Residue swaps in a three-helix minibinder against an ABM domain-containing protein

The surface this binder covers is mostly greasy, with an acidic edge. The target is an ABM domain-containing protein from the Terrabacteria group, and the site combines residues from its strands, its helices and a proline-bearing loop. The binder is a 93-residue minibinder that meets the site with its second and third helices. Every structure and every binding effect described here was computed, and nothing was measured in a lab.

Target sequence: MGSSMIRYQVRPGRADENVALIEAVYAQLAAERPEGIHYATFRLPDGVSFMHIVIDSDQPGRILGELAAFKAFVGEIDSRCEEPPIATELTLVGSYAVAS

Starting binder sequence: SKKEEELQELAEKLKKEIEKLTELAFEYIGSFVNRLARKVREERKNGDKIDFEEYLKLLKTIRRMFESAAGKNLTKDQKKFYKVLEKAIKLLE

Predicted starting complex, target first:
């Protein structure tokens, strides 16, 4: 139903660990293929900032929150963060072939 | 101390209340709340000196995350969580 962005910055030296946890989330998503979620994650040019975007998704927190890999990713995220995750609501203006 | 006991009680209540909030942003906030509750519980168990300024900064961080994630019209469960959070902050200010 809606779109949002969560952006945060990890502590120096914690970026590769953060990526590995994110990769596990996407491996689980690829295996289970839950309906109703459109989700992407970006590592920003500074190497330590991350942005997670949900696009036109219905209850993405419920869907992701039930995944063991997401629980592992999010459960200790505060220990990895230099700047905390801040959520921002987005209005989808357009989309085109976001995944291939 | 009584202040430490009350902080622990409020932290446990925050943990209980955040579990009722299922939107994606609250999963991230929940991590911070869970670590807060665990940290105060462990420090009190071990007899460690509690750094109230450190907890105040963490609570204010949680408040900033909450206010960014929540809209202007809070749900009933969001209001309950926020009231407990404000009480914890006021305890330490």

On the target, the greasy part of the site included I6 on a strand, L64, F70, F73, V74 and I77 on helices, and P84 and P85 in a loop. E76 and D78 supplied negative charge. On the binder, helix 2 did most of the work. L24 and Y28 sat over the greasy area, F32 reached D78 and the two prolines, S31 hydrogen-bonded near V74, G75 and D78, and R35 formed salt bridges with E76 and D78. From helix 3, T61 and M65 touched the prolines, and S68 hydrogen-bonded to the backbone of A87. Below, "the template" means the best design so far, and each mutant is compared with it.

The Y28Q mutant changed a residue in the middle of helix 2. Y28 lay against I6, F70, F73, V74, I77 and P85 of the target, the widest set of contacts in the binder. The mutant was predicted to bind far more weakly, so the template stayed as it was. The model could not place Q28 reliably, so its new contacts are unknown. A likely reason is that glutamine is polar and has no aromatic ring to offer a greasy pocket.

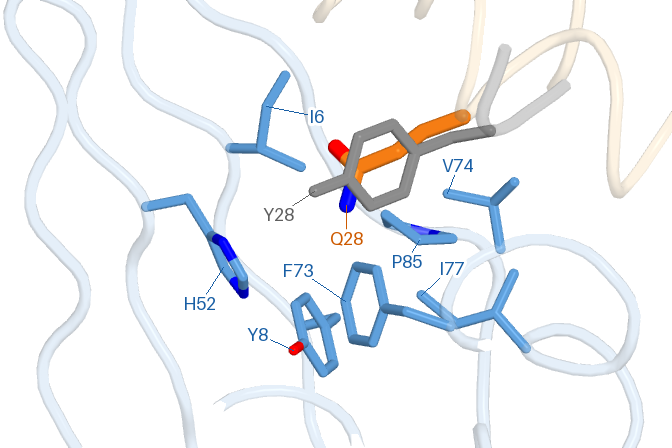
Close-up of Y28Q, with the old side chain in gray, the new one in orange and target residues including I6, F73, I77 and P85 in blue. In every panel, a dashed line is a polar contact in that particular model; the description keeps to bonds found in a majority of the models.

The E27Y+F32I mutant made two swaps on helix 2. E27 touched F70, while F32 lay against D78, P84 and P85. The pair was computed to be strongly unfavorable and was dropped. Again the model gave no dependable placement. Losing the ring of F32 beside the prolines may have hurt, but the two swaps came together, so E27Y could be equally to blame.

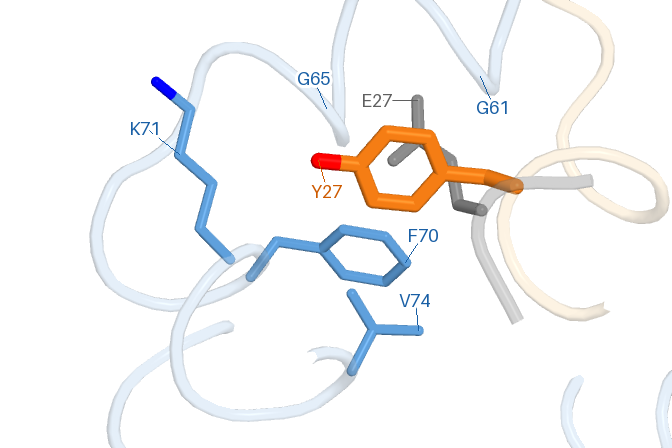
Close-up of E27Y, with target residues G61, G65, F70, K71 and V74.

The A25P mutant altered the first turn of helix 2, where A25 made only slight contact with I6 and A87. It was predicted to bind more tightly than the template, and P25 was carried forward. The proline sat more fully against the same two residues. Its larger greasy side chain probably covers them better, and a proline is usually tolerated in the first turn of a helix.

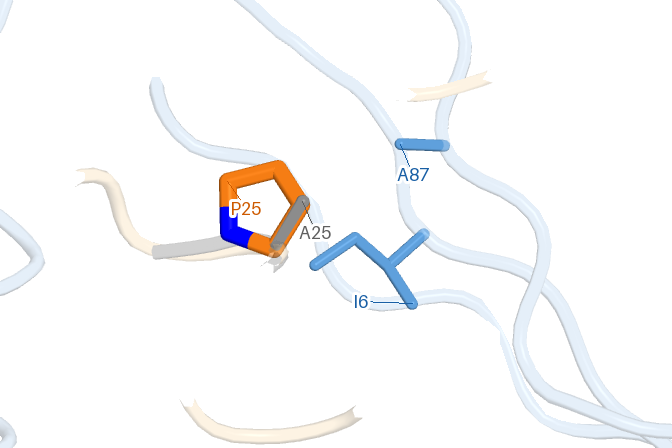
Close-up of A25P, with target residues I6 and A87.

The F32H mutant returned to the residue that lay against D78, P84 and P85, this time with no other change. It scored far below the template in the predictions, and F32 was kept. The placement of H32 was too uncertain to read contacts from. Histidine is smaller and more polar than phenylalanine, which probably suits the proline side of this site less well.

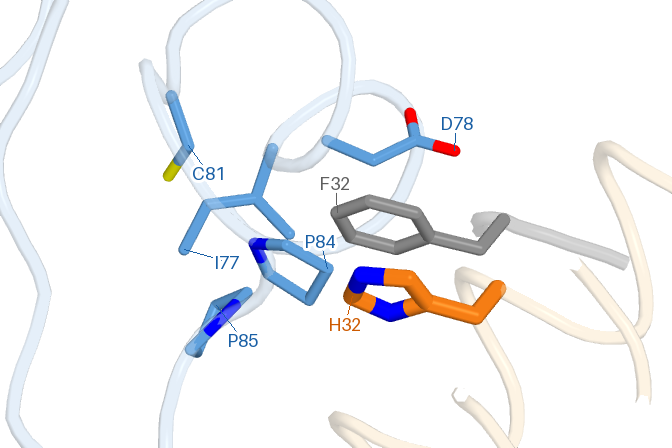
Close-up of F32H, with target residues I77, D78, C81, P84 and P85.

The E23W+R38I mutant paired a swap in the loop just before helix 2 with one further along that helix. E23 only grazed G61, and R38 formed a salt bridge with E76. Together the swaps were computed to be unfavorable, and the template was retained. W23 did find new neighbors in G2, S3, S4 and P60, and Y28 gained hydrogen bonds to Y39 and H52, yet I38 had no steady contact with the target. Losing the charge pair with E76 may have outweighed the gains, though the tryptophan can't be ruled out as the cause.

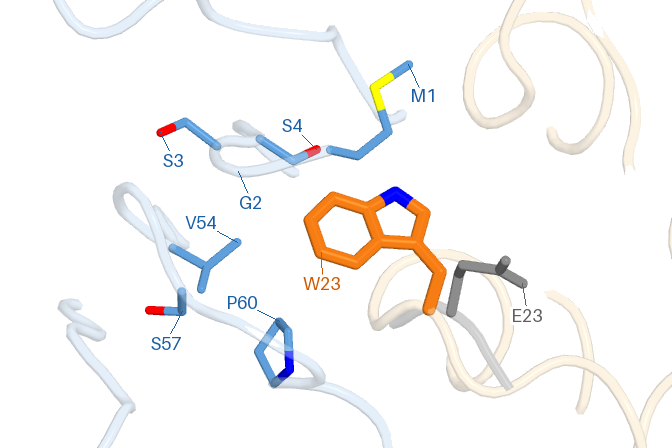
Close-up of E23W, with target residues including G2, S3, S4 and P60.

The L24F+A69F mutant enlarged one side chain on each of the two contacting helices. L24 touched I6, G61, L64 and F70, and A69 on helix 3 had only a light contact with A87. The mutant was predicted to bind more weakly, and neither swap was kept. F24 reached V54 and P60 but lost F70, while F69 lay against P85, I86 and A87. Meanwhile P25 lost its contact with A87, and S31 lost its hydrogen bonds to the backbone of V74 and G75. The bulk of F69 may have crowded P25 away from A87, but this pair doesn't show which swap did the damage.

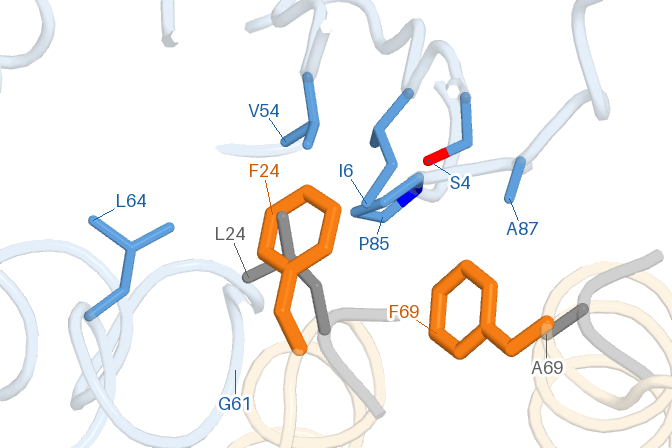
Close-up of L24F and A69F, with target residues S4, I6, V54, G61, L64, P85 and A87.

The E27I+R35Y mutant changed two helix 2 residues. E27 touched F70, and R35 lay against D78 and formed a salt bridge with it. The result was a large predicted loss of binding, so the template stood. I27 touched G61 instead of F70, and Y35 still lay against D78 but without the salt bridge. An uncharged tyrosine can't replace arginine's positive charge beside an acid, which is a plausible reason, although E27I may have contributed.

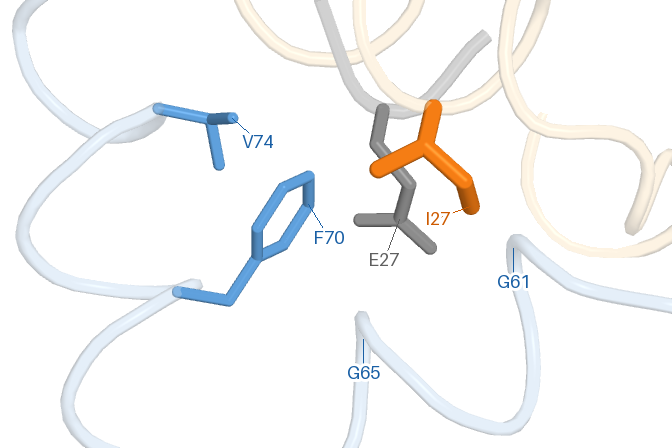
Close-up of E27I, with target residues G61, G65, F70 and V74.

The E27N mutant tested position 27 alone, where the glutamate touched F70. It was computed to be neutral, scoring about level with the template, and it was not carried forward. N27 kept the contact with F70. Around it, E23 met R62, the backbone of L24 hydrogen-bonded to the backbone of G61, and S31 touched E76 but gave up its hydrogen bonds to the backbone of V74 and G75. The negative charge at 27 probably adds little here, since removing it cost nothing clear.

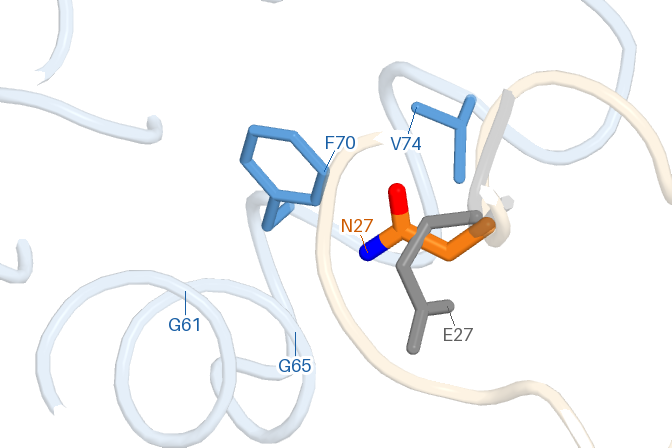
Close-up of E27N, with target residues G61, G65, F70 and V74.

The Y28V mutant put a small greasy residue where Y28 had spanned I6, F70, F73, V74, I77 and P85. It was predicted to bind far more weakly, and the tyrosine stayed. V28 could not be placed with any certainty. Valine is greasy, so polarity can't be the problem this time; the missing size and aromatic ring are the likelier cause.

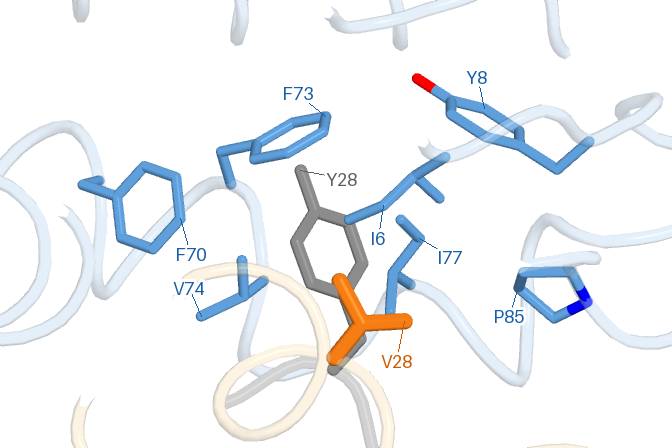
Close-up of Y28V, with target residues including I6, F70, F73, V74, I77 and P85.

The Y28L+M65L mutant put leucine at that same helix 2 position and also at 65 on helix 3, where M65 touched P84 and P85. It scored far below the template by prediction and was rejected. Neither leucine had a trustworthy placement. Leucine has no aromatic ring, which fits the pattern at 28, but the share owed to M65L can't be separated.

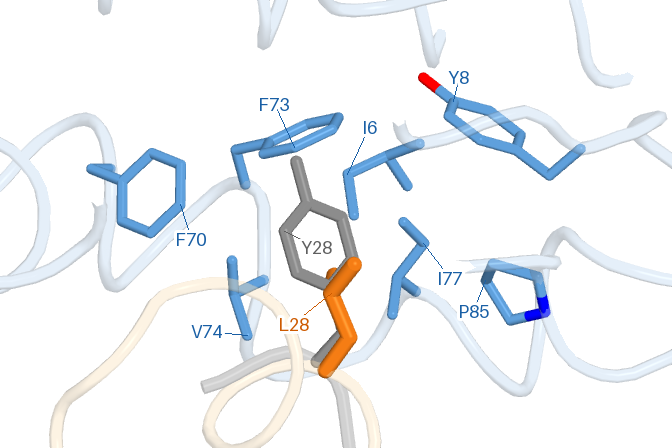
Close-up of Y28L, with target residues including I6, F70, F73, V74, I77 and P85.

The R35S mutant tested position 35 alone, removing the arginine that lay against D78 and paired with its charge. It was computed to be highly unfavorable, and R35 was kept. The model also put the binder in a different pose, with S35 near K71 and V74, so a contact-by-contact comparison means little. Serine is short and uncharged, and losing the attraction to D78 is the simplest explanation.

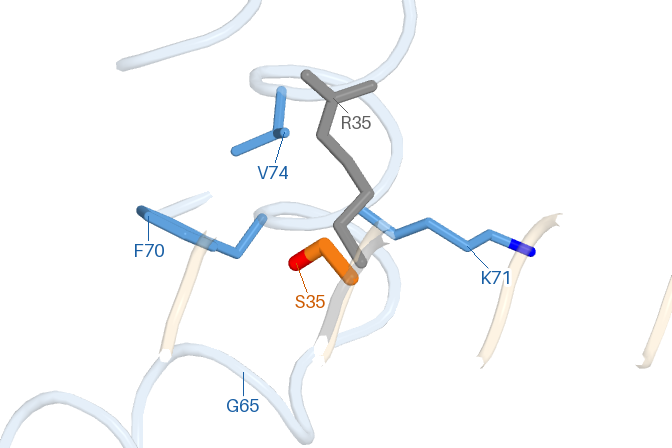
Close-up of R35S, with the old binder laid onto the new pose and target residues G65, F70, K71 and V74.

The E23Y mutant changed only the loop residue that had grazed G61. It was predicted to bind more weakly, and the template was unchanged. Y23 had no more than a light contact with S4. The large ring seems to have gained little in return for its size, but the contacts don't really explain the drop.

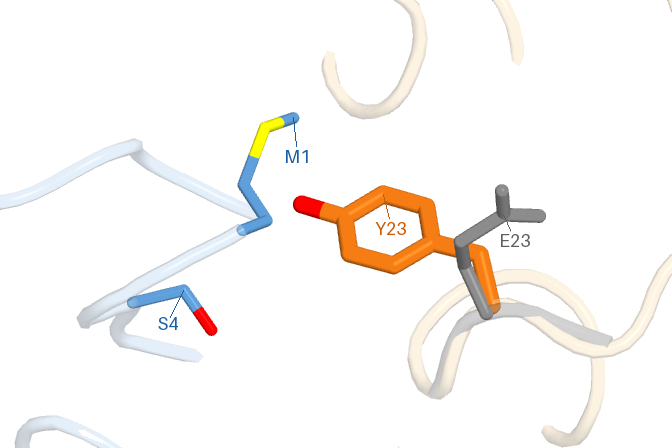
Close-up of E23Y, with target residues M1 and S4.

The E27L mutant placed leucine where E27 had touched F70. It scored above the template in the predictions, and L27 became part of it. The leucine kept F70 and added G61. A greasy side chain probably suits the aromatic F70 better than a charged one does.

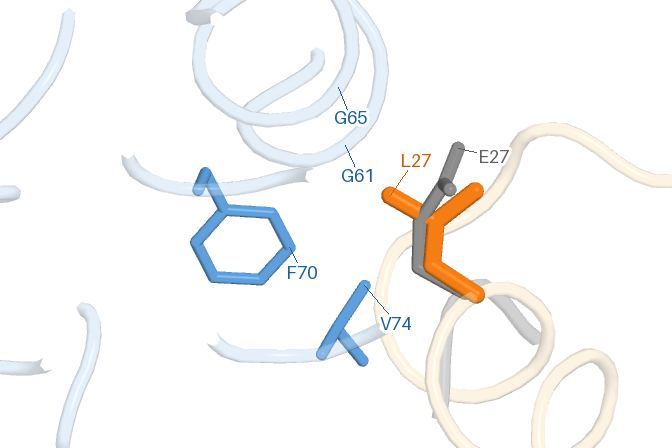
Close-up of E27L, with target residues G61, G65, F70 and V74.

The L24F+Y28F mutant changed two neighbors on the same helix. L24 touched I6, G61, L64 and F70, and Y28 covered I6, F70, F73, V74, I77 and P85. The pair was computed to be favorable, and both swaps were carried forward. F24 now met I6, Y39, V54 and L64, while F28 gained H52 and lost V74. Elsewhere, F32 reached C81, S68 reached I86, and S31 touched E76 but lost its hydrogen bond to the backbone of G75. F28 differs from tyrosine only in lacking the hydroxyl, so keeping the ring probably preserved most of its greasy contact. The gain belongs to the pair, not to either swap alone.

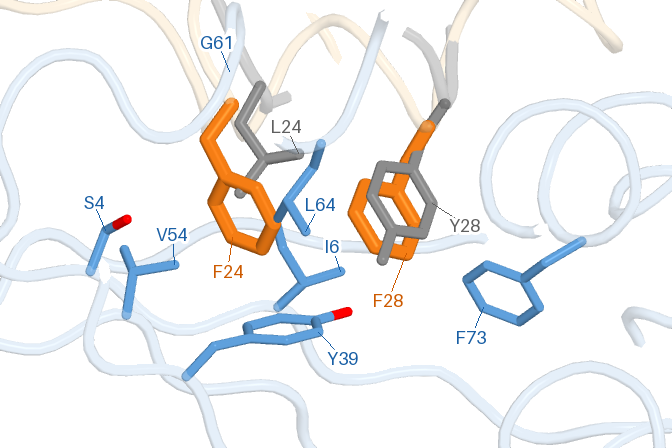
Close-up of L24F and Y28F, with target residues S4, I6, Y39, V54, G61, L64 and F73.

The E23Q+R64K mutant made two conservative swaps. E23 grazed G61, and R64 on helix 3 touched I86. Its predicted binding was about the same as the template's, and the template was left alone. Q23 and K64 kept those same contacts. Glutamine is close to glutamate in size and lysine keeps arginine's positive charge, so a small effect is reasonable, though two opposing effects could also have canceled.

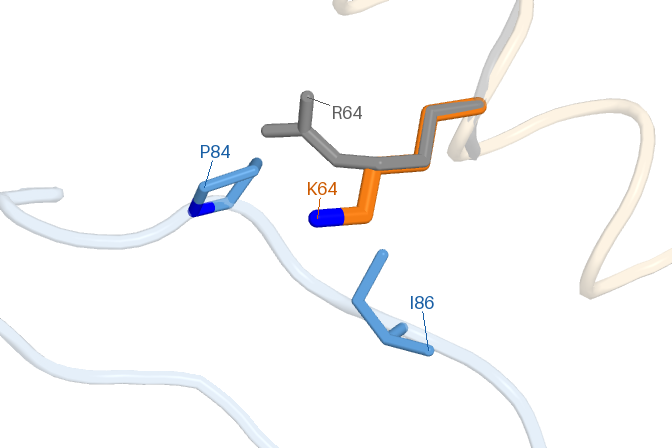
Close-up of R64K, with target residues P84 and I86.

The S68L mutant changed a helix 3 residue that touched I86 and A87 and hydrogen-bonded to the backbone of A87. It was predicted to bind more weakly, and S68 was retained. L68 still met I86 but lost both the contact and the hydrogen bond with A87. F28 gained V74, while F32 lost C81. Leucine's side chain can't form a hydrogen bond, which probably accounts for at least part of the loss.

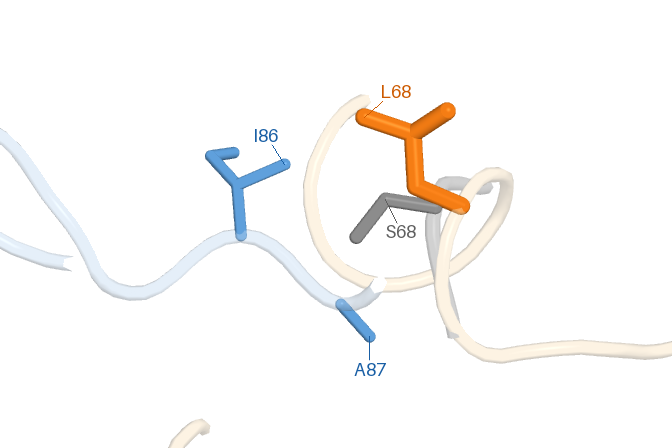
Close-up of S68L, with target residues I86 and A87.

The best design overall therefore carried A25P, E27L, L24F and Y28F, and it was predicted to bind far more tightly than the starting binder.

Final binder sequence: SKKEEELQELAEKLKKEIEKLTEFPFLFIGSFVNRLARKVREERKNGDKIDFEEYLKLLKTIRRMFESAAGKNLTKDQKKFYKVLEKAIKLLE

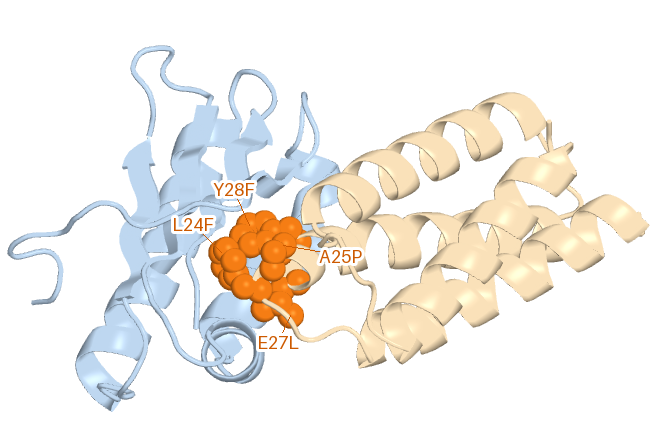
The whole final complex, with the target in pale blue, the binder in pale orange and the side chains that differ from the start as orange spheres.

Taken together, the predictions favor a greasy, aromatic helix 2 with a few well-placed polar groups. Position 28 carries much of the interface and seems to need an aromatic ring: glutamine and valine each did badly alone, leucine did badly alongside M65L, and phenylalanine was accepted alongside L24F. Position 32 also favors phenylalanine near D78, C81 and the prolines, since histidine was much worse and isoleucine failed in a pair. At 27, leucine was favored over glutamate against F70 and G61, and asparagine was neutral. Tyrosine and isoleucine there came only in failing pairs, so they remain unresolved. Proline at 25 was favored against I6 and A87. Phenylalanine at 24 is less certain, because it lost alongside A69F and gained alongside Y28F.

The polar needs are specific. Position 35 calls for a positive charge facing D78, as both swaps that removed it went with large predicted losses, one of them on its own. Position 68 favors a small side chain able to hydrogen-bond to the backbone of A87. S31 kept its hydrogen bonds near V74 and D78 in the final model, but it was never varied, so its importance is untested. The predictions advise against large aromatics at 23, where tyrosine lost alone and tryptophan lost in a pair, and they give reason for caution about bulk at 69 and about removing R38, each tried only in combination.